# A nanobody interface on an ABM domain-containing protein

The starting design is a 125-residue nanobody that sits against the helices and neighbouring strands of its target, an ABM domain-containing protein.

Target sequence: MKFVQIIDFETERLDEMEQLLEGARQRMEGQEGGPTHRILLKDRDTPGRYLAVIEFESFEEAMRNNERPETSQMAEQLGALCTRAPRFVNCDLVDSRELK

Starting nanobody: DVQLVESGGGLVQAGGSLRLSCAASGFTFSDSYMYWGRQAPGKGREWVSGIFAGGDDTAYASSVKGRFTISRDNAKNTLYLQMNNLKPEDTALYYCAKLTIYRSRGLIQTFDQYWGQGTQVTVSS

The predicted pose of the binder on its target:
Amino acid sequence: MKFVQIIDFETERLDEMEQLLEGARQRMEGQEGGPTHRILLKDRDTPGRYLAVIEFESFEEAMRNNERPETSQMAEQLGALCTRAPRFVNCDLVDSRELK
Amino acid sequence: DVQLVESGGGLVQAGGSLRLSCAASGFTFSDSYMYWGRQAPGKGREWVSGIFAGGDDTAYASSVKGRFTISRDNAKNTLYLQMNNLKPEDTALYYCAKLTIYRSRGLIQTFDQYWGQGTQVTVSS
């Protein structure tokens, strides 16, 4: 069963965060595991608030990714760019369908 | 209780140097990611530099890379920022911060973030 982590965060430095995330994606290119899909959402009603929706092939793949030292260091850098502690919601993917 | 007390700010001419210190207490300093941030008048907070818990790995914002050096002394629970070749755009309130990642069941769940009151750095042209 695919696993999805939703991260609710606030920042004034989204462009710097995107640079960090792109660097991480490039380092993972060609490697097995890690995130398989990411959606980044900007809250239309709350300036500076975003939601990242991050998909993994399984919960076990998400745990393996979180155990990497590089992931901890990335999280620390991203966390320092946030204006508050992020909120995390951990989900199993129940259904995903193209509608038109 | 977590306390972070910055010192070493002041008025300096462009091209000058300052060394900031941050005395930390109320937590296990050696286990914490520490960073410096700054806030210029009328602007948001800007991350400046961070140092990971082991003290080996550092990171810098592009605007200060090559001019600023972050360091820590885990025996003295003190974080430092050496600032060289200062420019007027470096004028800001500089604060140190503690960040700790919390995990549950192998996943990152949140972090704890605390800031000091800051020390003023003013760079004259």

All structures and binding effects here are computed predictions, not measurements. Numbering runs sequentially along each chain, without an antibody scheme, and every mutation is in the binder.

Binder residues Tyr33, Tyr35, Trp47, Phe52, Leu99 and Ile101 line the target helix spanning Ser72 to Leu81. The third complementarity-determining loop, CDR3, reaches further: its Arg103 hydrogen-bonds to target Asn66 and Ser72, its Leu107 rests near target Phe59, and its Phe111 meets target Pro86.

## CDR3 and its helical neighbours

Round 1 makes Arg105Gly/Phe111Ile. Arg105 only grazes target Phe59 and Met63, while Phe111 lies against target Gly79 and Pro86. The mutant shows enhanced predicted binding and becomes the current lead. Ile111 contacts target Ala75, Pro86 and Phe88, and the backbone of binder Ile108 gains a hydrogen bond to target Asn90. The loop may seat better, but neither mutation can be credited alone.

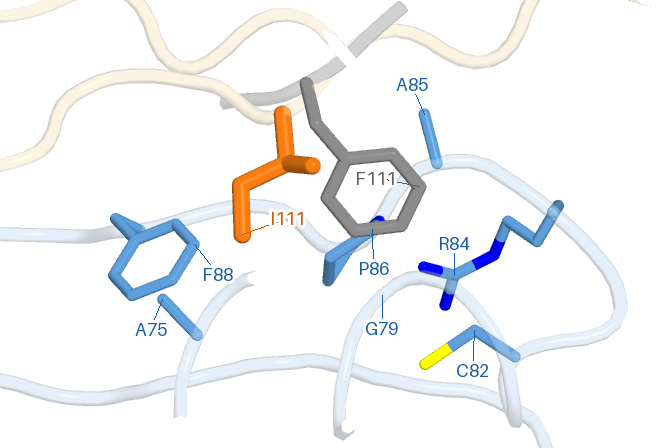
Phe111Ile near target Ala75, Pro86 and Phe88, with the old side chain gray, the new one orange and target residues blue. These views use one predicted model apiece and draw its polar contacts as dashes; a bond that most other predictions lack is treated as absent in the text.

Round 2 makes Leu107Lys. The leucine nestles among target Phe3, Phe59, Ala62, Asn66 and Asn90. Introduced into the current lead, the mutation produces a large loss in predicted binding. The binder can no longer be placed reliably, probably because burying a charge in this largely nonpolar pocket is costly.

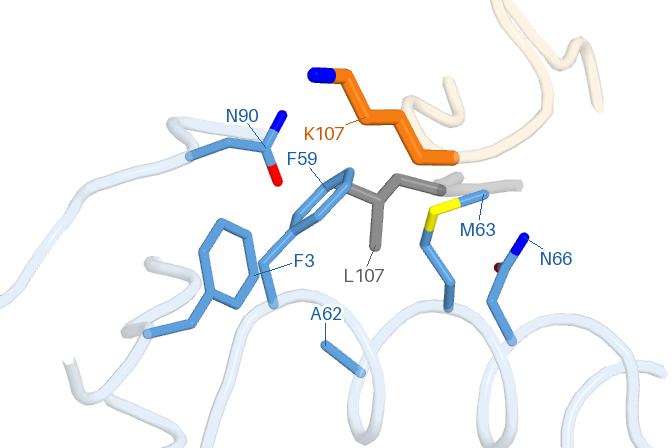
Leu107Lys among target Phe3, Phe59, Ala62 and Asn66.

Round 3 combines Arg103Thr/Gly105Met/Leu107Ile. Arg103 bonds to target Ser72 and the Asn66 backbone, Gly105 skirts target Phe59 and Met63, and Leu107 occupies the pocket. With these mutations, the binder is predicted to hold the target less firmly. Met105 reaches target Phe59 and Ile107 stays in the pocket, but Thr103 has no stable partner, and binder Ile101 leaves the helix. Threonine is plausibly too short to replace arginine's bonds.

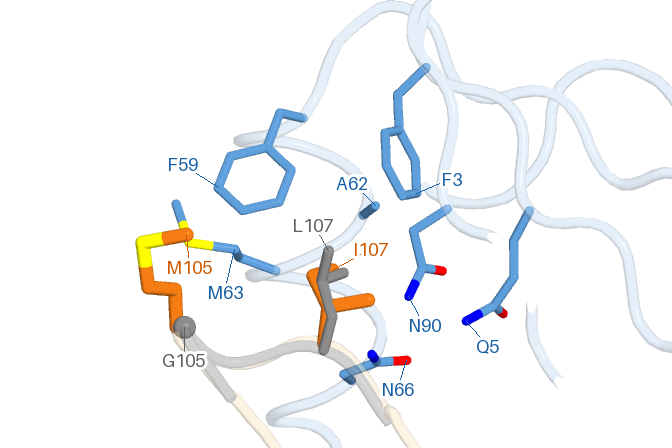
Leu107Ile and Gly105Met beside target Phe3, Phe59 and Met63.

Round 4 pairs Phe52Ser/Gly106Leu. Phe52 covers target Gln73, Glu76 and Gln77, and Gly106 brushes target Met63, Asn66 and Glu67. The outcome is a large loss of predicted binding. No dependable pose emerges. Removing the aromatic surface, crowding the loop at its glycine, or both could be responsible.

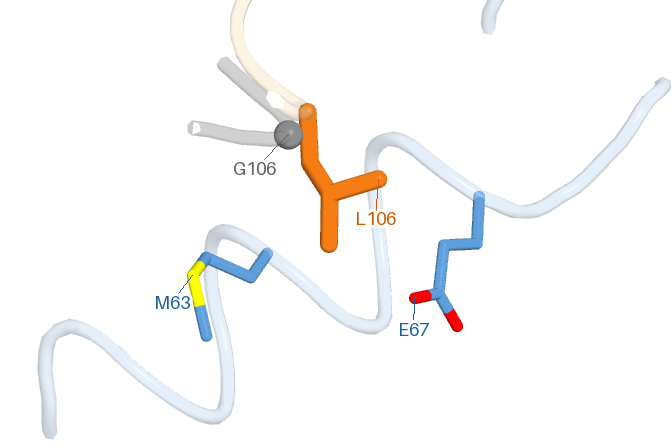
Gly106Leu beside target Met63 and Glu67.

Round 5 introduces Gly55Thr/Gly105Glu/Ile111Phe. Gly55 has no lasting contact, Gly105 borders target Phe59 and Met63, and Ile111 touches target Ala75, Pro86 and Phe88. Predicted binding is enhanced, and this mutant becomes the current lead. The restored Phe111 meets target Gly79, Ala85 and Pro86. Binder Asp57 now hydrogen-bonds to target Gln73, and the binder's Ala53 backbone to target Glu76, although some packing around target Ala80 is lost. Thr55 and Glu105 hardly reach the target, so any contribution from them may be indirect, through loop shape.

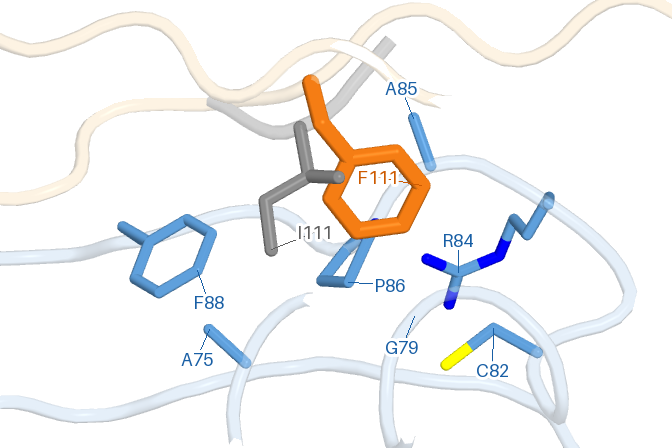
Ile111Phe near target Gly79, Ala85 and Pro86.

## The target strand at Phe88 and the loop before it

Round 6 makes Thr55Lys/Gln109Ile. Thr55 lightly touches target Gln73, and Gln109 hydrogen-bonds to target Asn90. In the current lead, the pair produces a large drop in predicted binding. Lys55 finds no steady partner, Ile109 only skims the strand, and binder Ala53 loses its bond to target Glu76. Losing polar links at two sites may outweigh a new backbone bond from binder Ile108 to target Gln5.

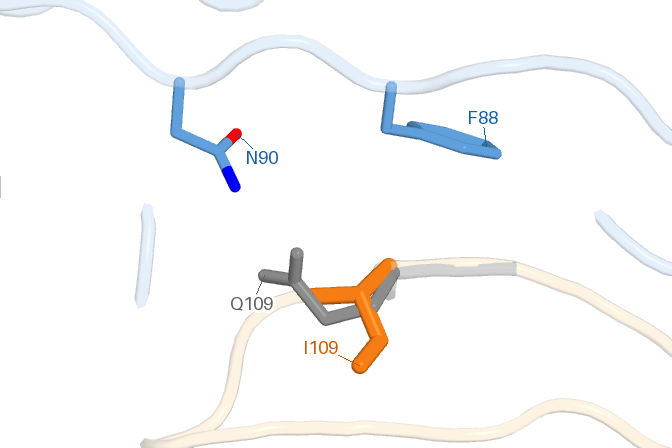
Gln109Ile beside target Phe88 and Asn90.

Round 7 tests Tyr35Trp/Ile108Phe. Tyr35 rests on target Ala80, while Ile108 contacts target Phe88 and bonds through its backbone to target Asn66. With both mutations, the binder is predicted to hold the target about as firmly, so the current lead stays. Those contacts persist, and Phe108 adds packing against target Asn66, Thr71 and Ala75. There appears to be room for larger rings, but no net reward.

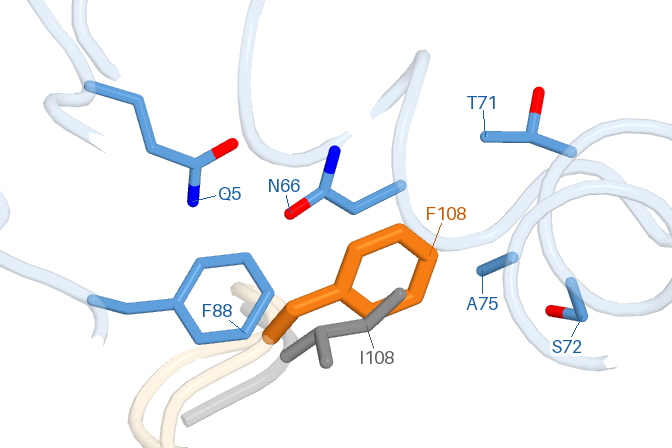
Ile108Phe among target Asn66, Thr71, Ala75 and Phe88.

Round 8 makes Gln113Met. In the current lead, the glutamine hydrogen-bonds to the backbone of target Gly79. The outcome is a gain in predicted binding, and the mutation is carried forward. Met113 lies against target Ala85, the backbone of binder Arg45 bonds to target Glu12, and binder Leu107 picks up target Asn90. A flexible nonpolar chain seems to suit this site better than an amide, which must shed water to form its bond.

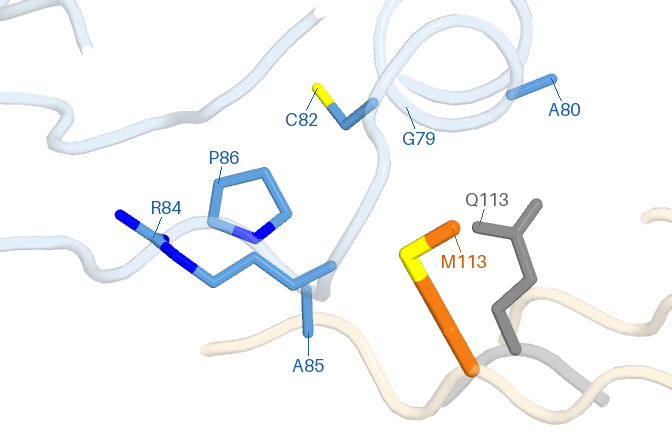
Gln113Met near target Gly79, Arg84 and Ala85.

## The target helices at Glu76 and Asn66

Round 9 combines Tyr33Lys/Ala59Thr/Gly106Arg. Tyr33 leans on target Glu76, Ala59 grazes target Gln77, and Gly106 lies at the edge of target Met63, Asn66 and Glu67. The mutant's predicted binding is greatly diminished. Lysine might in principle pair with the glutamate, but no trustworthy pose supports this. Loss of the tyrosine ring or of the loop glycine could explain the result.

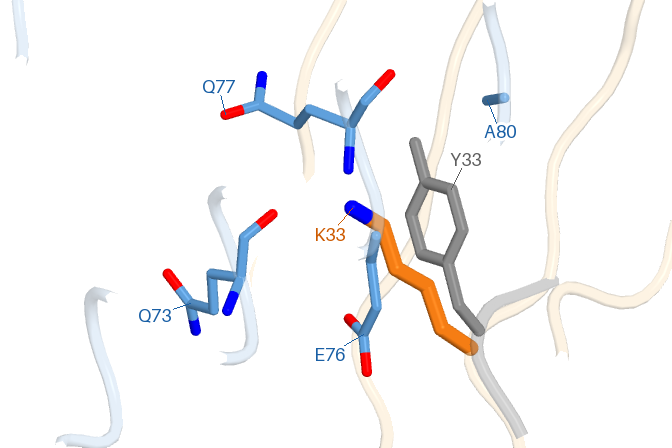
Tyr33Lys near target Glu76 and Gln77, with the variant laid onto the earlier design's pose.

Round 10 makes Phe52Gln/Ala53Gln in CDR2. Phe52 spans target Gln73, Glu76 and Gln77, and the Ala53 backbone bonds to that glutamate. Introduced into the current lead, the pair produces a large loss in predicted binding. Gln52 hydrogen-bonds to target Glu76, but Gln53 scarcely reaches it, and binder Asp57 releases target Gln73. One new polar bond apparently cannot replace a broad ring contact and two existing bonds.

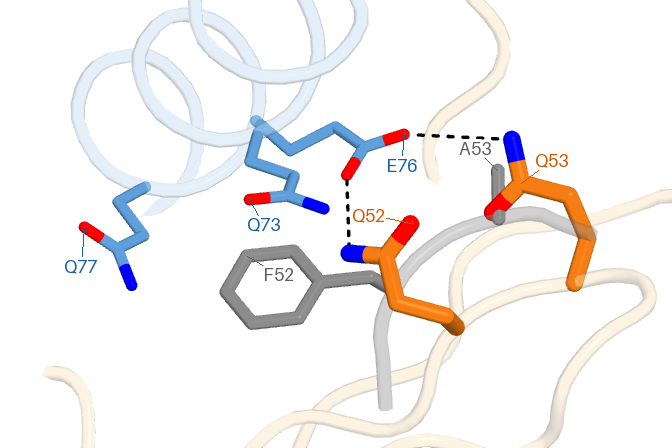
Phe52Gln and Ala53Gln beside target Gln73, Glu76 and Gln77.

Round 11 introduces Arg103Glu/Ile108Leu/Gln109Arg. Arg103 links target Asn66 and Ser72, Ile108 engages target Asn66 and Phe88, and Gln109 now only brushes target Phe88 and Asn90. With these mutations, the binder is expected to hold the target less firmly. Glu103 and Arg109 both bond to target Asn66, and the binder backbone at 106 and 107 bonds to target Asn90, but Leu108 nearly disengages. CDR3 seems to shift into a less favorable arrangement.

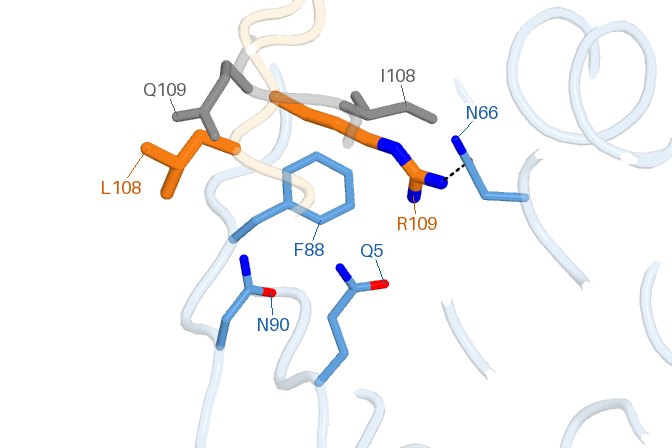
Ile108Leu and Gln109Arg near target Asn66, Phe88 and Asn90, with the old binder laid onto the new pose.

Round 12 tests Asp57Thr/Ala59Ile/Leu99Tyr. Asp57 bonds to target Gln73, Ala59 just reaches target Gln77, and Leu99 sits against target Glu76 and Gly79. The outcome is a large loss of predicted binding. The binder's placement becomes uncertain. Tyrosine may be too bulky so near the helix, although removing the aspartate could also matter.

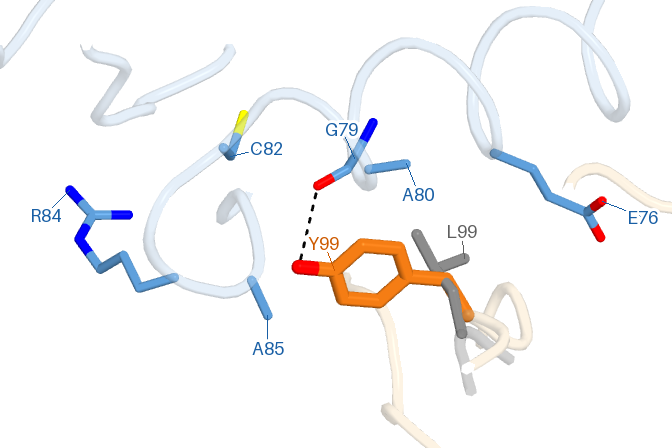
Leu99Tyr near target Glu76, Gly79 and Ala80.

Round 13 combines Phe52Ile/Ile101Ala/Leu107Glu. Phe52 and Ile101 both press on the helix around target Glu76, while Leu107 fills the pocket beside target Phe59. Predicted binding of the mutant is sharply diminished, and no reliable complex is obtained. The likely causes are reduced packing on the helix and a charge in the pocket, this time a negative one.

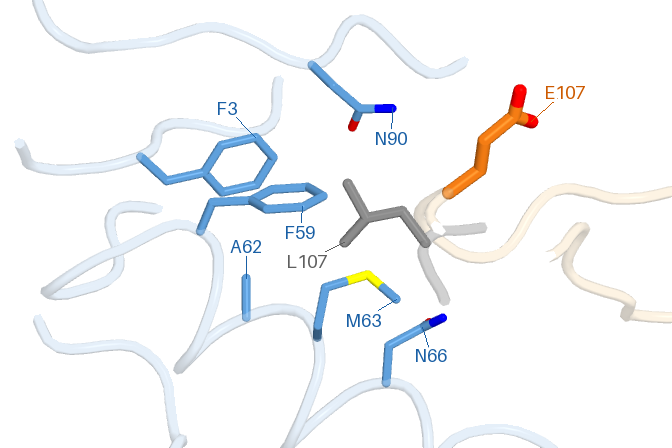
Leu107Glu among target Phe3, Phe59, Ala62 and Met63.

## CDR2 and the flanks of CDR3

Round 14 makes Ala53Ser/Met113Gln. The Ala53 backbone bonds to target Glu76, and Met113 contacts target Ala85. In the current lead, the pair produces a loss in predicted binding. Ser53 adds a side-chain bond to the glutamate, but Gln113 returns to target Gly79, and the contacts gained in round 8 disappear. That round suggests that giving up methionine accounts for at least part of the loss.

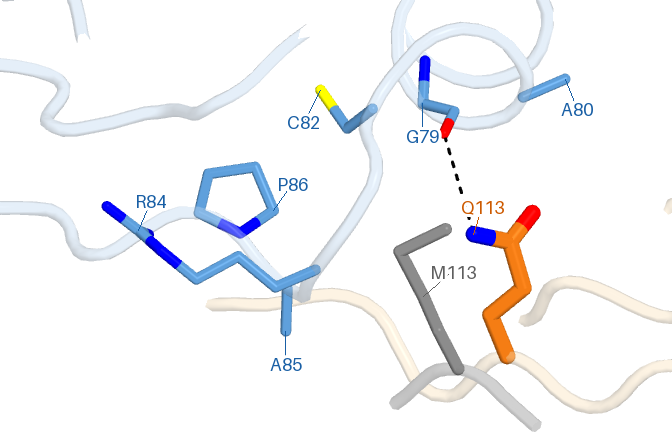
Met113Gln near target Gly79 and Ala85.

Round 15 tests Phe111Ile alone. The ring now touches target Ala75, Gly79, Pro86 and Phe88. With isoleucine, the binder is predicted to hold the target about as firmly, and the current lead is retained. Ile111 keeps target Pro86 and Phe88, so either hydrophobic residue seems adequate. The gain in round 1 may therefore owe more to removing Arg105, though the surrounding sequence differs.

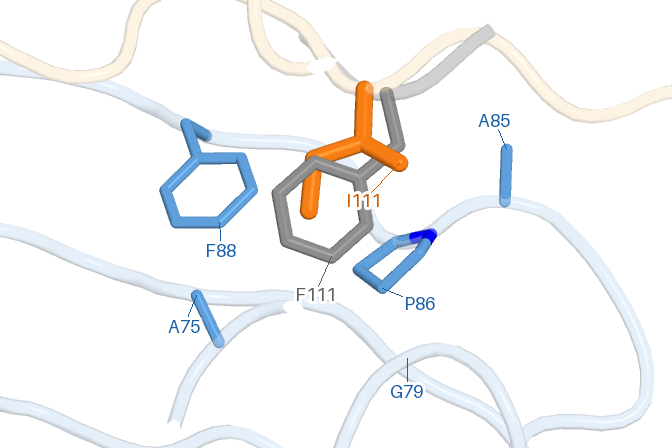
Phe111Ile beside target Ala75, Pro86 and Phe88.

Round 16 pairs Ala53Asn/Met113Leu. Ala53 supplies a backbone bond to target Glu76, and Met113 rests on target Ala85. The outcome is a large loss of predicted binding. Yet Asn53 keeps the bond, and Leu113 contacts both Arg84 and Ala85 of the target. The contacts do not explain this result.

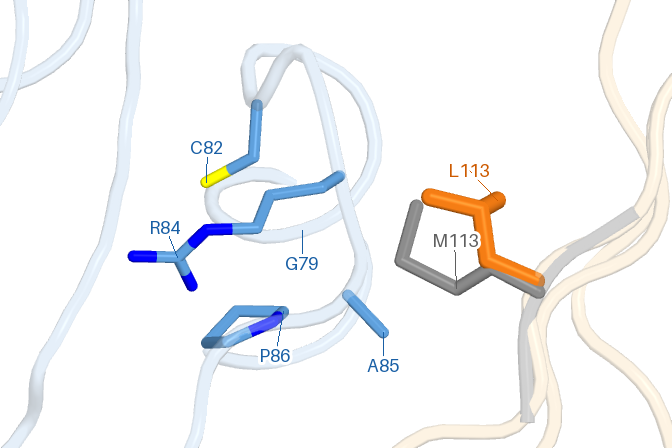
Met113Leu near target Arg84 and Ala85.

Round 17 introduces Phe52Ser/Ile101Trp/Gly106Tyr. Phe52 covers target Gln73, Glu76 and Gln77, Ile101 meets target Ser72 and Glu76, and Gly106 skims the helix around target Asn66. The mutant shows greatly diminished predicted binding. Without a credible pose the cause is uncertain, but one ring is removed from the interface while two are added where space may be tight.

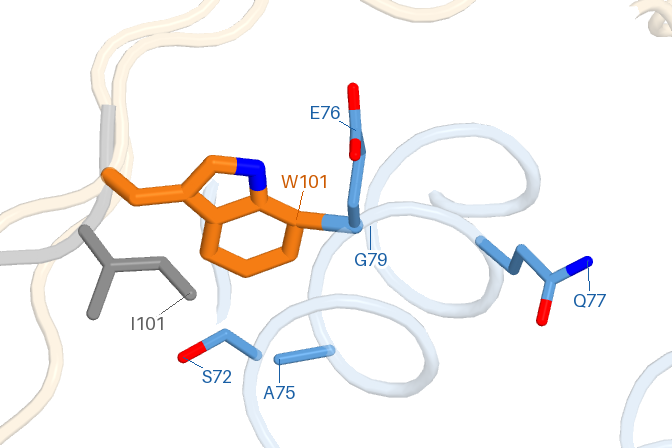
Ile101Trp near target Ser72, Ala75 and Glu76.

## The whole interface

The best design is the lead from round 8. It differs from the start by Gly55Thr/Arg105Glu/Gln113Met, its predicted binding is far better, and its interface is modelled with confidence.

Final nanobody: DVQLVESGGGLVQAGGSLRLSCAASGFTFSDSYMYWGRQAPGKGREWVSGIFAGTDDTAYASSVKGRFTISRDNAKNTLYLQMNNLKPEDTALYYCAKLTIYRSEGLIQTFDMYWGQGTQVTVSS

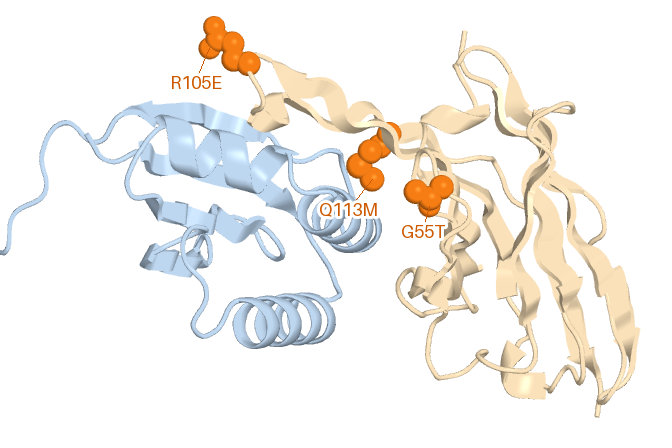
The final complex, with the target pale blue, the binder pale orange and the side chains that differ from the start as orange spheres.

The predictions favor a binder that covers three target surfaces. For the pocket beside target Phe59, they favor a nonpolar residue at binder position 107, leucine in every lead, supported by hydrogen bonds from Arg103 and the backbone at 108. For the helix around target Glu76, they favor binder rings at 33 and 52, aliphatic chains at 99 and 101, and hydrogen bonds from Asp57 and the Ala53 backbone. For the stretch from target Ala85 to Phe88, they favor phenylalanine or isoleucine at binder position 111 and methionine over glutamine at 113.

The clearest thing to avoid is a charge at binder position 107. Every variant replacing binder Phe52, Ala53, Arg103, Gly106 or Gln109 also loses predicted binding, although those mutations always come with others. Larger rings at 35 and 108 are tolerated together without benefit, so the predictions favor preserving the existing fit over simply adding contacts.